# Mutating a minibinder against a TFIIB-type zinc ribbon-containing protein

Target, a TFIIB-type zinc ribbon-containing protein from Bacillales: MMSNISFSINIPTDSDGYFNLCCPYCKNDFKIHGAEFNETEIVDIYCPVCGLIAEFNSFYTDKVKSKVRSIAKNYAEDLIYQIFKDLERKNNRNKYVKIKAKKKPTTDVLELYETDNHLVIVKKICCNSHFKVTELDKWLIPYCIYCGGK

Starting minibinder, 92 residues: GRRRGVQRLTFTVPADELDVGDFEIPDVEIERATLTDDNPEARKARSARDQRAFLRRVDRAAREVEREVRRLRRLARRFLRSLRRFPGRRGR

In silico complex, binder last:
């Protein structure tokens, strides 16, 4: 019986070490600092543009979600295929029936690329947080991704 | 710049990104033996009575395999549904 399966994938960062996220509510793109992310235990974050809070995994871009889905799909289908291949193997001695497990073609896994979206660095003093937003959103004074403070 | 890097993210298979209907459960081809096969049991069936007995044994074996395939397909679907849940999460 299979339990939950974890996968690690690599997300490209820009030259400053920031990677893309997308708010599930306002749909604005922003970036957060990868090294800072690795040093913090993030469960929830605030969107720096709209200020709403959500689980970190809801901020993945559509491309990241699609990549994860394809990897998970291929992995799960491979596991299921092995169960049916075992049945084929056990049936080798059957004189009256032959079976053959047929594996469906795997789903292509897309490559992720860094998008130069000209976002600018913001530092919020309250939590010493670093993220990137548009020039306009910086001017409007964005929310801290950790505490939601403006 | 050429100083681009990568950020490693770890995912537990998220329930909201997977749909059981998206998964392809393998096809199982079931090939029944025939009287004309290069099959020792088929070659032994010389009388009409023997031939009918052989075909009945083929049919019985096929039904048994079909039942097992259906059972495994149900288990596979249940397994795929279980991938949508994380340990320790109950709608929080």
């Amino acid at each position: 019986m299979m339990s939950n399966i974890s996968f690690s994938i690599n997300i490209p960062t820009d030259s400053d070490g920031y990677f893309n996220l997308c708010c599930p509510y306002c749909k604005n793109d922003f970036k957060i600092h990868g090294a800072e992310f690795n040093e913090t235990e993030i469960v929830d974050i605030y969107c720096p543009v709209c200020g709403l809070i959500a689980e970190f995994n809801s901020f993945y871009t559509d491309k990241v979600k699609s990549k994860v889905r394809s990897i998970a799909k291929n992995y799960a289908e491979d596991l299921i295929y092995q169960i049916f291949k075992d049945l084929e193997r056990k049936n080798n001695r059957n004189k009256y029936v032959k079976i053959k497990a047929k594996k469906k073609p795997t789903t292509d896994v897309l490559e992720l690329y860094e998008t130069d979206n000209h976002l600018v660095i913001v530092k919020k003093i309250c939590c010493n947080s670093h993220f990137k937003v548009t020039e306009l959103d910086k001017w409007l004074i964005p929310y801290c991704i950790y505490c939601g403070g403006k | 710049g050429r100083r681009r890097g990568v950020q490693r993210l770890t995912f537990t298979v998220p329930a909201d990104e997977l749909d059981v209907g998206d998964f392809e459960i393998p096809d199982v081809e079931i090939e029944r033996a025939t009287l004309t096969d290069d099959n020792p049991e088929a070659r032994k069936a010389r009388s009409a009575r023997d031939q009918r007995a052989f075909l009945r044994r083929v049919d019985r074996a096929a039904r048994e395999v079909e039942r097992e395939v259906r059972r495994l397909r149900r288990l596979a679907r249940r397994f795929l549904r279980s991938l949508r849940r994380f340990p320790g999460r109950r709608g929080r």

The site comprised two target strands and a long helix. The binder's first strand paired with target Ile5 to Ile11, and its second with target Lys98 to Lys102. The loop between them followed the target helix, while the binder's second helix covered target Ile80, Phe84, Leu87 and Tyr96.

All structures and outcomes were computed, and none was measured. Each variant was compared with the parent sequence, meaning the best design up to that point.

## 1. E29S+F86Q

The binder with E29S+F86Q was predicted to bind more avidly than the parent sequence. Binder Ser29 kept the backbone hydrogen bond to target Lys100 but gave up glutamate's salt bridge to target Lys102. Binder position 86 had no steady contact before or after, although binder Phe79 gained packing on target Ala76 and Leu79. The contacts did not clearly explain the gain. Both mutations were carried forward.

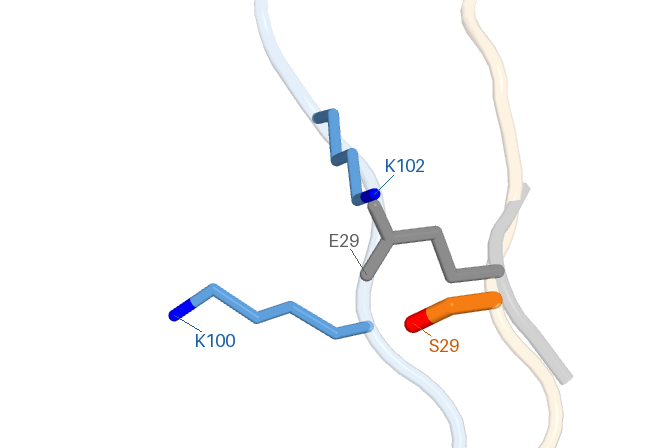
E29S beside target Lys100 and Lys102, with the old side chain gray, the new one orange and target residues blue. Throughout, dashed lines are the polar contacts of just the one model drawn; the text counts only contacts that most of the models share.

## 2. L18F+V65S

Introducing L18F+V65S raised predicted binding. Binder Leu18 had rested on target Arg69 and Ala72, whereas phenylalanine lay against target Tyr60, Lys65 and Val68, plausibly extending the hydrophobic cluster around binder Phe11. Binder Ser65 settled against target Ile99, which valine had only grazed. Either mutation could have been responsible, and both joined the parent sequence.

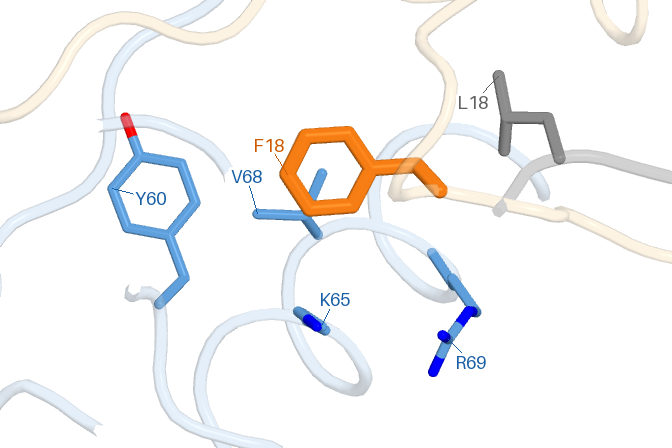
L18F with target Tyr60, Lys65, Val68 and Arg69, the old binder laid onto the new pose.

## 3. E68I+P87L

Carrying E68I+P87L, the binder formed a much weaker modelled interaction than the parent sequence. Binder Ile68 met target Leu87 as glutamate had, and the leucine replacing binder Pro87 merely brushed target Ala72. Elsewhere, binder Phe11 lost its packing on target Ile9. The local contacts left so large a drop unexplained, and the variant was discarded.

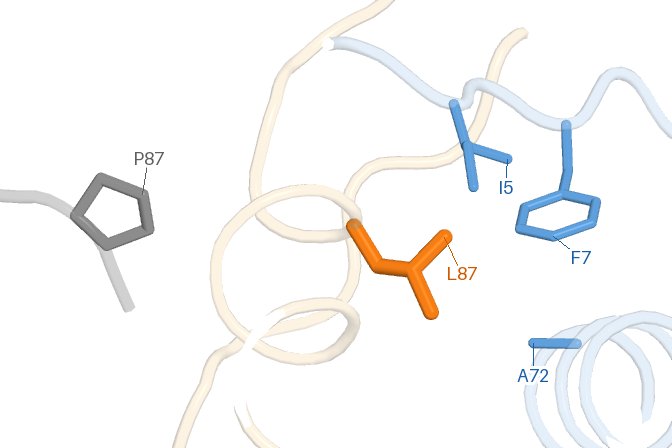
P87L with target Ile5, Phe7 and Ala72, the old binder superposed on the new pose.

## 4. R73L+L83E

Introducing R73L+L83E decreased the computed affinity, so neither was kept. Binder position 73 still contacted target Phe84. Binder Leu83 had covered target Ile5, but glutamate only skimmed target Met2, suggesting that a charge suited this nonpolar patch poorly.

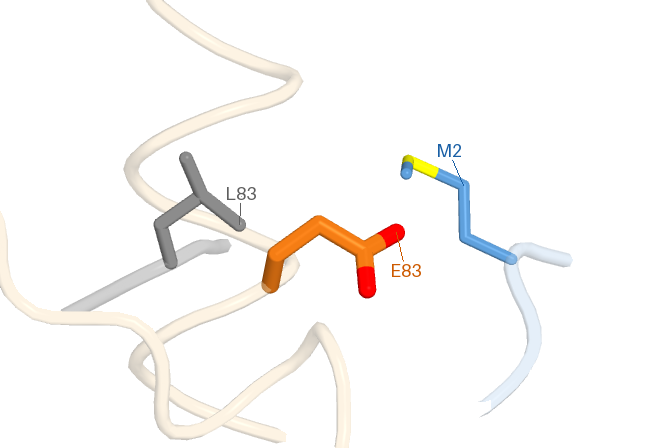
L83E with target Met2, the old binder superposed on the new pose.

## 5. F23G+E24Y

The binder with F23G+E24Y was expected to bind less avidly and was set aside. Glycine removed the binder ring that had lain across target Lys73, Ala76 and Glu77. Binder Tyr24 touched target Glu77, but without the earlier backbone hydrogen bond or the contact with target Lys104. The loop probably lost some of its grip on the helix.

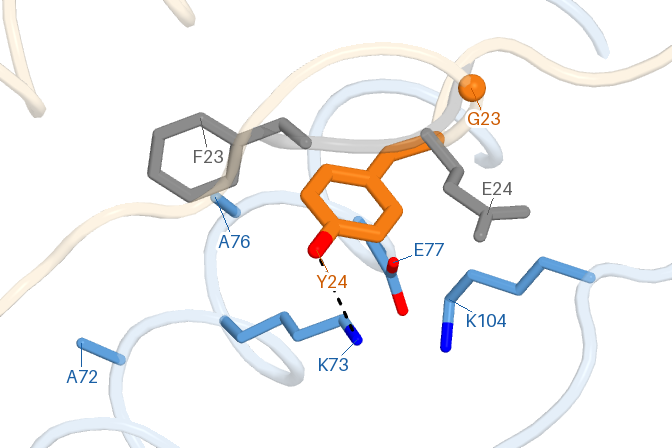
F23G+E24Y with target Ala72, Lys73, Ala76, Glu77 and Lys104.

## 6. L9Y+T10I

Introducing L9Y+T10I lowered predicted binding, and the parent sequence stood. Binder Tyr9 stayed paired with target Ile9 but traded leucine's contact with target Tyr60 for Phe19 and Asn38. Binder Ile10, lacking a hydroxyl, lost threonine's hydrogen bond to target Ser8. The bond from binder Thr12 to target Ser6 also disappeared, so the strand's polar face may have suffered.

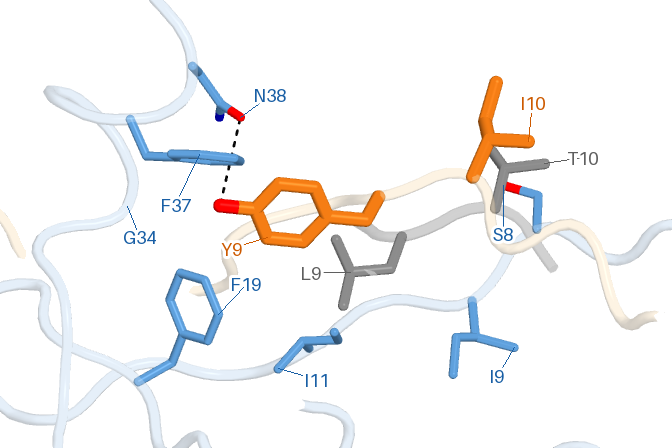
L9Y+T10I with target Ser8, Ile9, Ile11, Phe19, Phe37 and Asn38.

## 7. F11Y+E17K

With F11Y+E17K, the modelled interaction was weaker than that of the parent sequence. Binder Tyr11 retained target Tyr60 and Val68 but exchanged packing on Phe7, Ile9 and Val64 for Asn57 and Lys65, perhaps because its hydroxyl favored polar surroundings. Binder Lys17 lost glutamate's hydrogen bond to target Asn57. Neither mutation was retained.

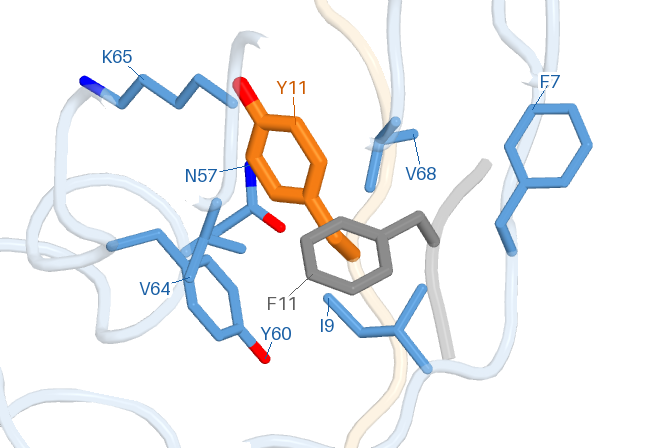
F11Y among target Phe7, Ile9, Asn57, Tyr60, Val64, Lys65 and Val68.

## 8. A33F+R57A

Introducing A33F+R57A decreased predicted affinity, and the pair was dropped. Binder Phe33 kept alanine's contacts with target Tyr96 and added Lys95 and Val97, while binder Ala57 still reached target Tyr96. Apart from a lost backbone hydrogen bond between binder Asp22 and target Lys73, the contacts offered little explanation.

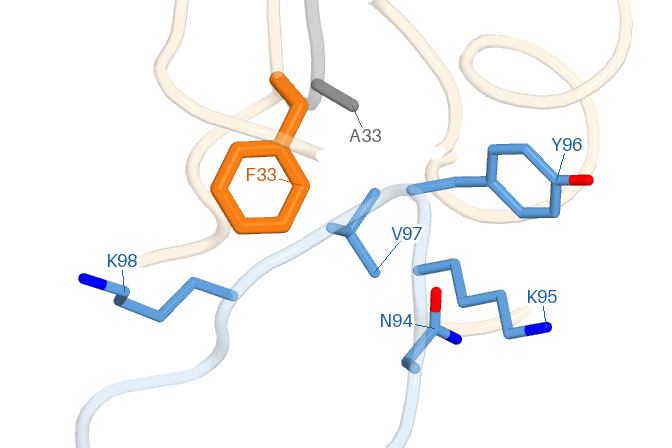
A33F beside target Asn94 through Lys98.

## 9. F79L+S82A

The binder with F79L+S82A was predicted to bind far less avidly and was rejected. Binder Phe79 had bridged target Met2 and the helix residues Leu79 and Ile80, whereas the smaller leucine reached only Met2. Binder Ala82 lost serine's contact with target Ser3. Together, these changes probably loosened the end of the binder helix.

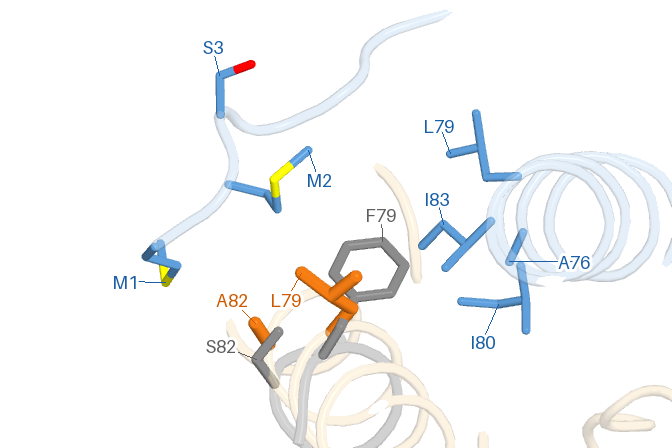
F79L+S82A with target Met2, Ser3, Leu79 and Ile80.

## 10. E24G+S82A

Introducing E24G+S82A sharply lowered computed binding, leaving the parent sequence in place. Binder Gly24 preserved the backbone hydrogen bond to target Glu77 but no longer reached target Lys104, and binder Ala82 again lost target Ser3. A more flexible loop, the missing serine hydroxyl or both could have been responsible.

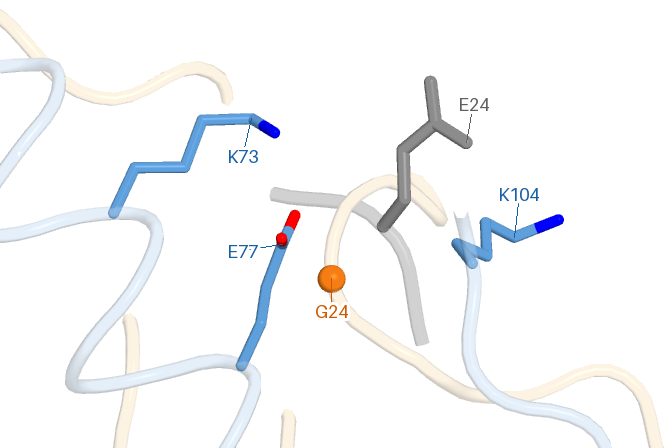
E24G with target Lys73, Glu77 and Lys104.

## 11. R32F+S82I

Carrying R32F+S82I, the binder formed a far weaker predicted interaction and was discarded. Binder position 32 stayed at the fringe of target Tyr96 and Val97, while binder Ile82 contacted target Met2 instead of Ser3. Large losses with both alanine and isoleucine suggested that a small polar residue suited position 82, although neither was tested alone.

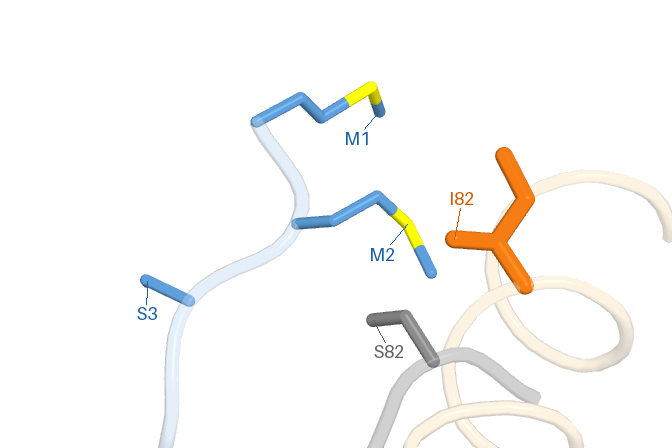
S82I with target Met1, Met2 and Ser3.

## 12. E17D+A33E

Introducing E17D+A33E left computed affinity about unchanged, and the parent sequence was retained. The shorter binder Asp17 lost the hydrogen bond to target Asn57. Binder Glu33 stayed paired with target Tyr96 and added a salt bridge to target Lys98. The effects may have cancelled, or both may have been small.

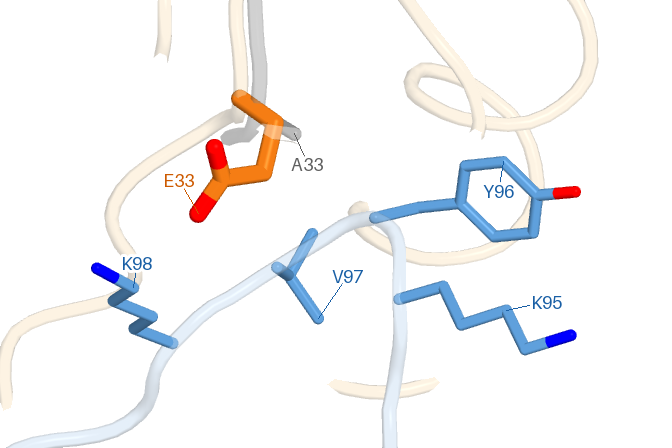
A33E beside target Lys95, Tyr96, Val97 and Lys98.

## 13. Q7Y+V13T

The binder with Q7Y+V13T was expected to bind less avidly and was not kept. Binder Tyr7 added packing on target Phe37 and Phe56 but lost glutamine's hydrogen bond to target Asn38. Binder Thr13 lost valine's contact with target Phe7. Backbone pairing survived at both positions, pointing to side-chain fit as a possible cause.

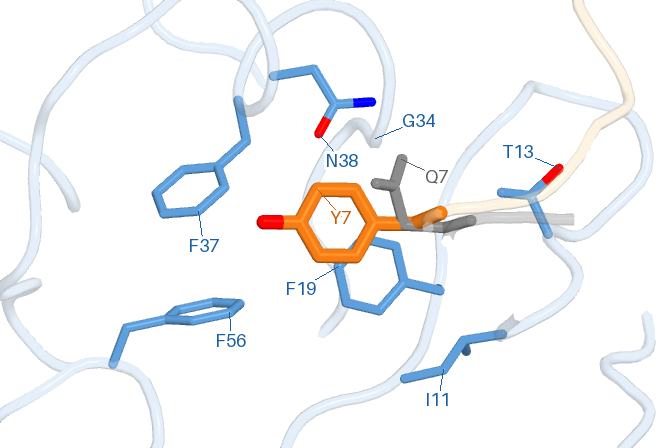
Q7Y with target Phe19, Gly34, Phe37, Asn38 and Phe56.

## 14. L9I+E31R

Introducing L9I+E31R left predicted binding essentially intact, without displacing the parent sequence. Binder Ile9 kept target Ile11 and Tyr60 and swapped packing on target Phe37 for target Ile9. Binder Arg31 remained paired with target Lys98 but lost the salt bridge to target Lys100. That bridge seemed dispensable, unless the isoleucine compensated.

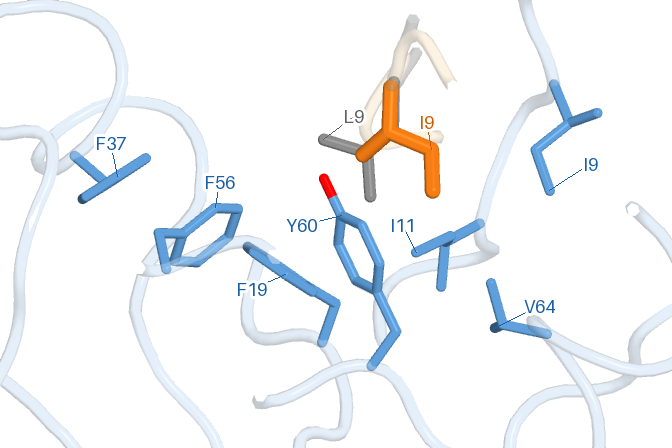
L9I among target Ile9, Ile11, Phe37 and Tyr60.

## 15. F11W+D27L

With F11W+D27L, the modelled interaction was much weaker, and both mutations were dropped. Binder Trp11 retained target Tyr60 and Val68 but lost packing on Phe7, Ile9 and Val64, as though the larger ring fitted poorly. Binder Leu27 still touched target Lys104 but could not replace aspartate's salt bridge.

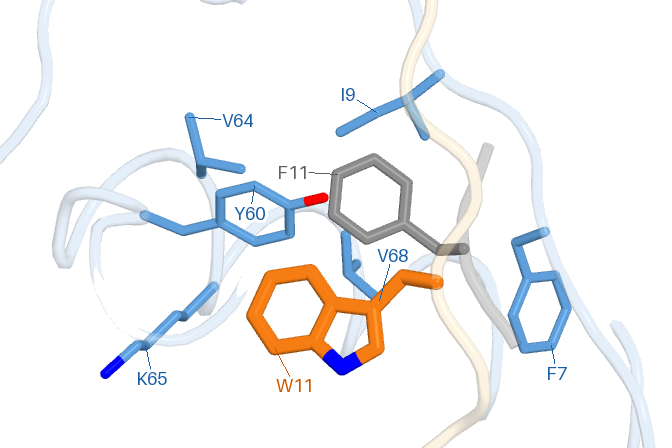
F11W among target Phe7, Ile9, Tyr60, Val64 and Val68.

## 16. Q7R+V13N

Introducing Q7R+V13N decreased predicted affinity, so the parent sequence stayed. Binder Arg7 preserved a hydrogen bond to target Asn38. Binder Asn13 gained hydrogen bonds to target Ser3, Asn4 and Ile5 but, like threonine, lost target Phe7. The new polar contacts may not have made up for valine's hydrophobic packing.

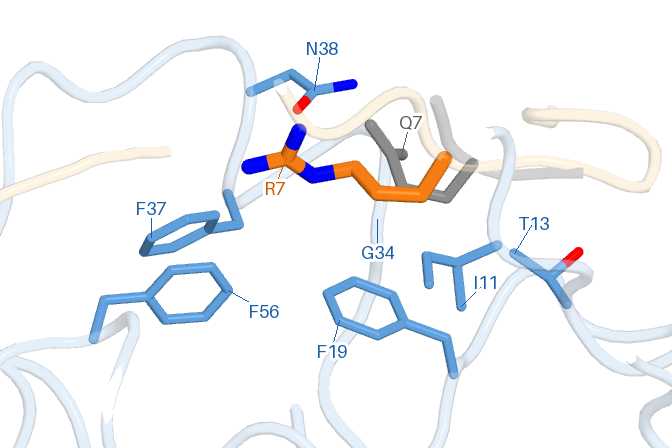
Q7R with target Ile11, Phe19, Phe37 and Asn38.

## 17. R57E+L83I

The binder with R57E+L83I was predicted to bind less avidly and was set aside. Binder Glu57 maintained contact with target Tyr96, but binder Ile83 lost target Ile5 and only grazed Met2. Since glutamate had done the same, leucine's shape may have mattered as well as its hydrophobicity.

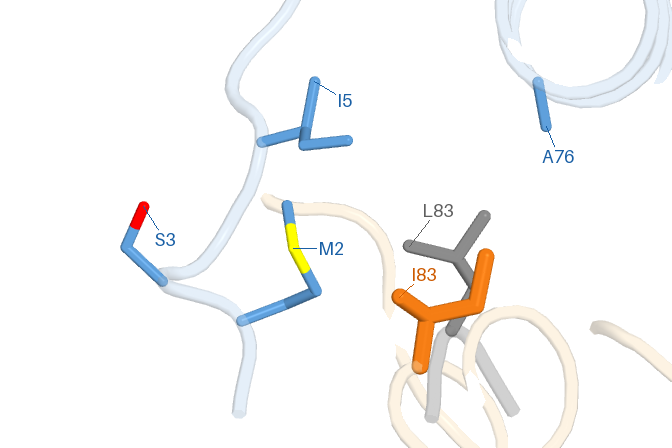
L83I with target Met2, Ser3, Ile5 and Ala76.

## Final design

The best design was variant 2, carrying L18F+E29S+V65S+F86Q. It was predicted to bind far better than the starting minibinder, with a confidently modelled interface.

Final sequence: GRRRGVQRLTFTVPADEFDVGDFEIPDVSIERATLTDDNPEARKARSARDQRAFLRRVDRAARESEREVRRLRRLARRFLRSLRRQPGRRGR

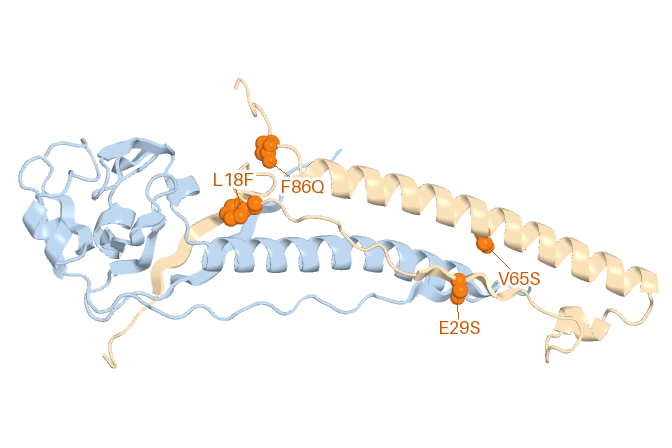
The final complex, with the target pale blue, the binder pale orange and the side chains that differ from the start as orange spheres.

## What this target wants from a binder

The predictions favored backbone pairing with both target strands, supported by closely fitted hydrophobic side chains. Binder Pro26, Val28 and Leu72 covered target Phe84, and binder Phe54 and Val58 covered target Tyr96, though these positions were never varied. Because mutations came in pairs, the preferences at other positions remained inferences.

Along the first strand and its following loop, the models favored phenylalanine at binder positions 11 and 18 against target Tyr60 and Val68, and at 23 along the target helix. They also favored leucine or isoleucine at binder position 9, valine at 13 and a hydrogen-bonding threonine at 10. Acidic residues at binder positions 24 and 27 suited target Lys104. Near the target's N-terminus, the preferred binder residues were a large aromatic Phe79, a small polar Ser82 and an aliphatic Leu83.

The predictions argued against larger rings at binder position 11, polar residues at 13, glycine at 23 or 24, and disturbing positions 79, 82 and 83. Extra aromatic contacts at binder positions 7, 9 and 33 brought no net predicted gain in the pairs tried.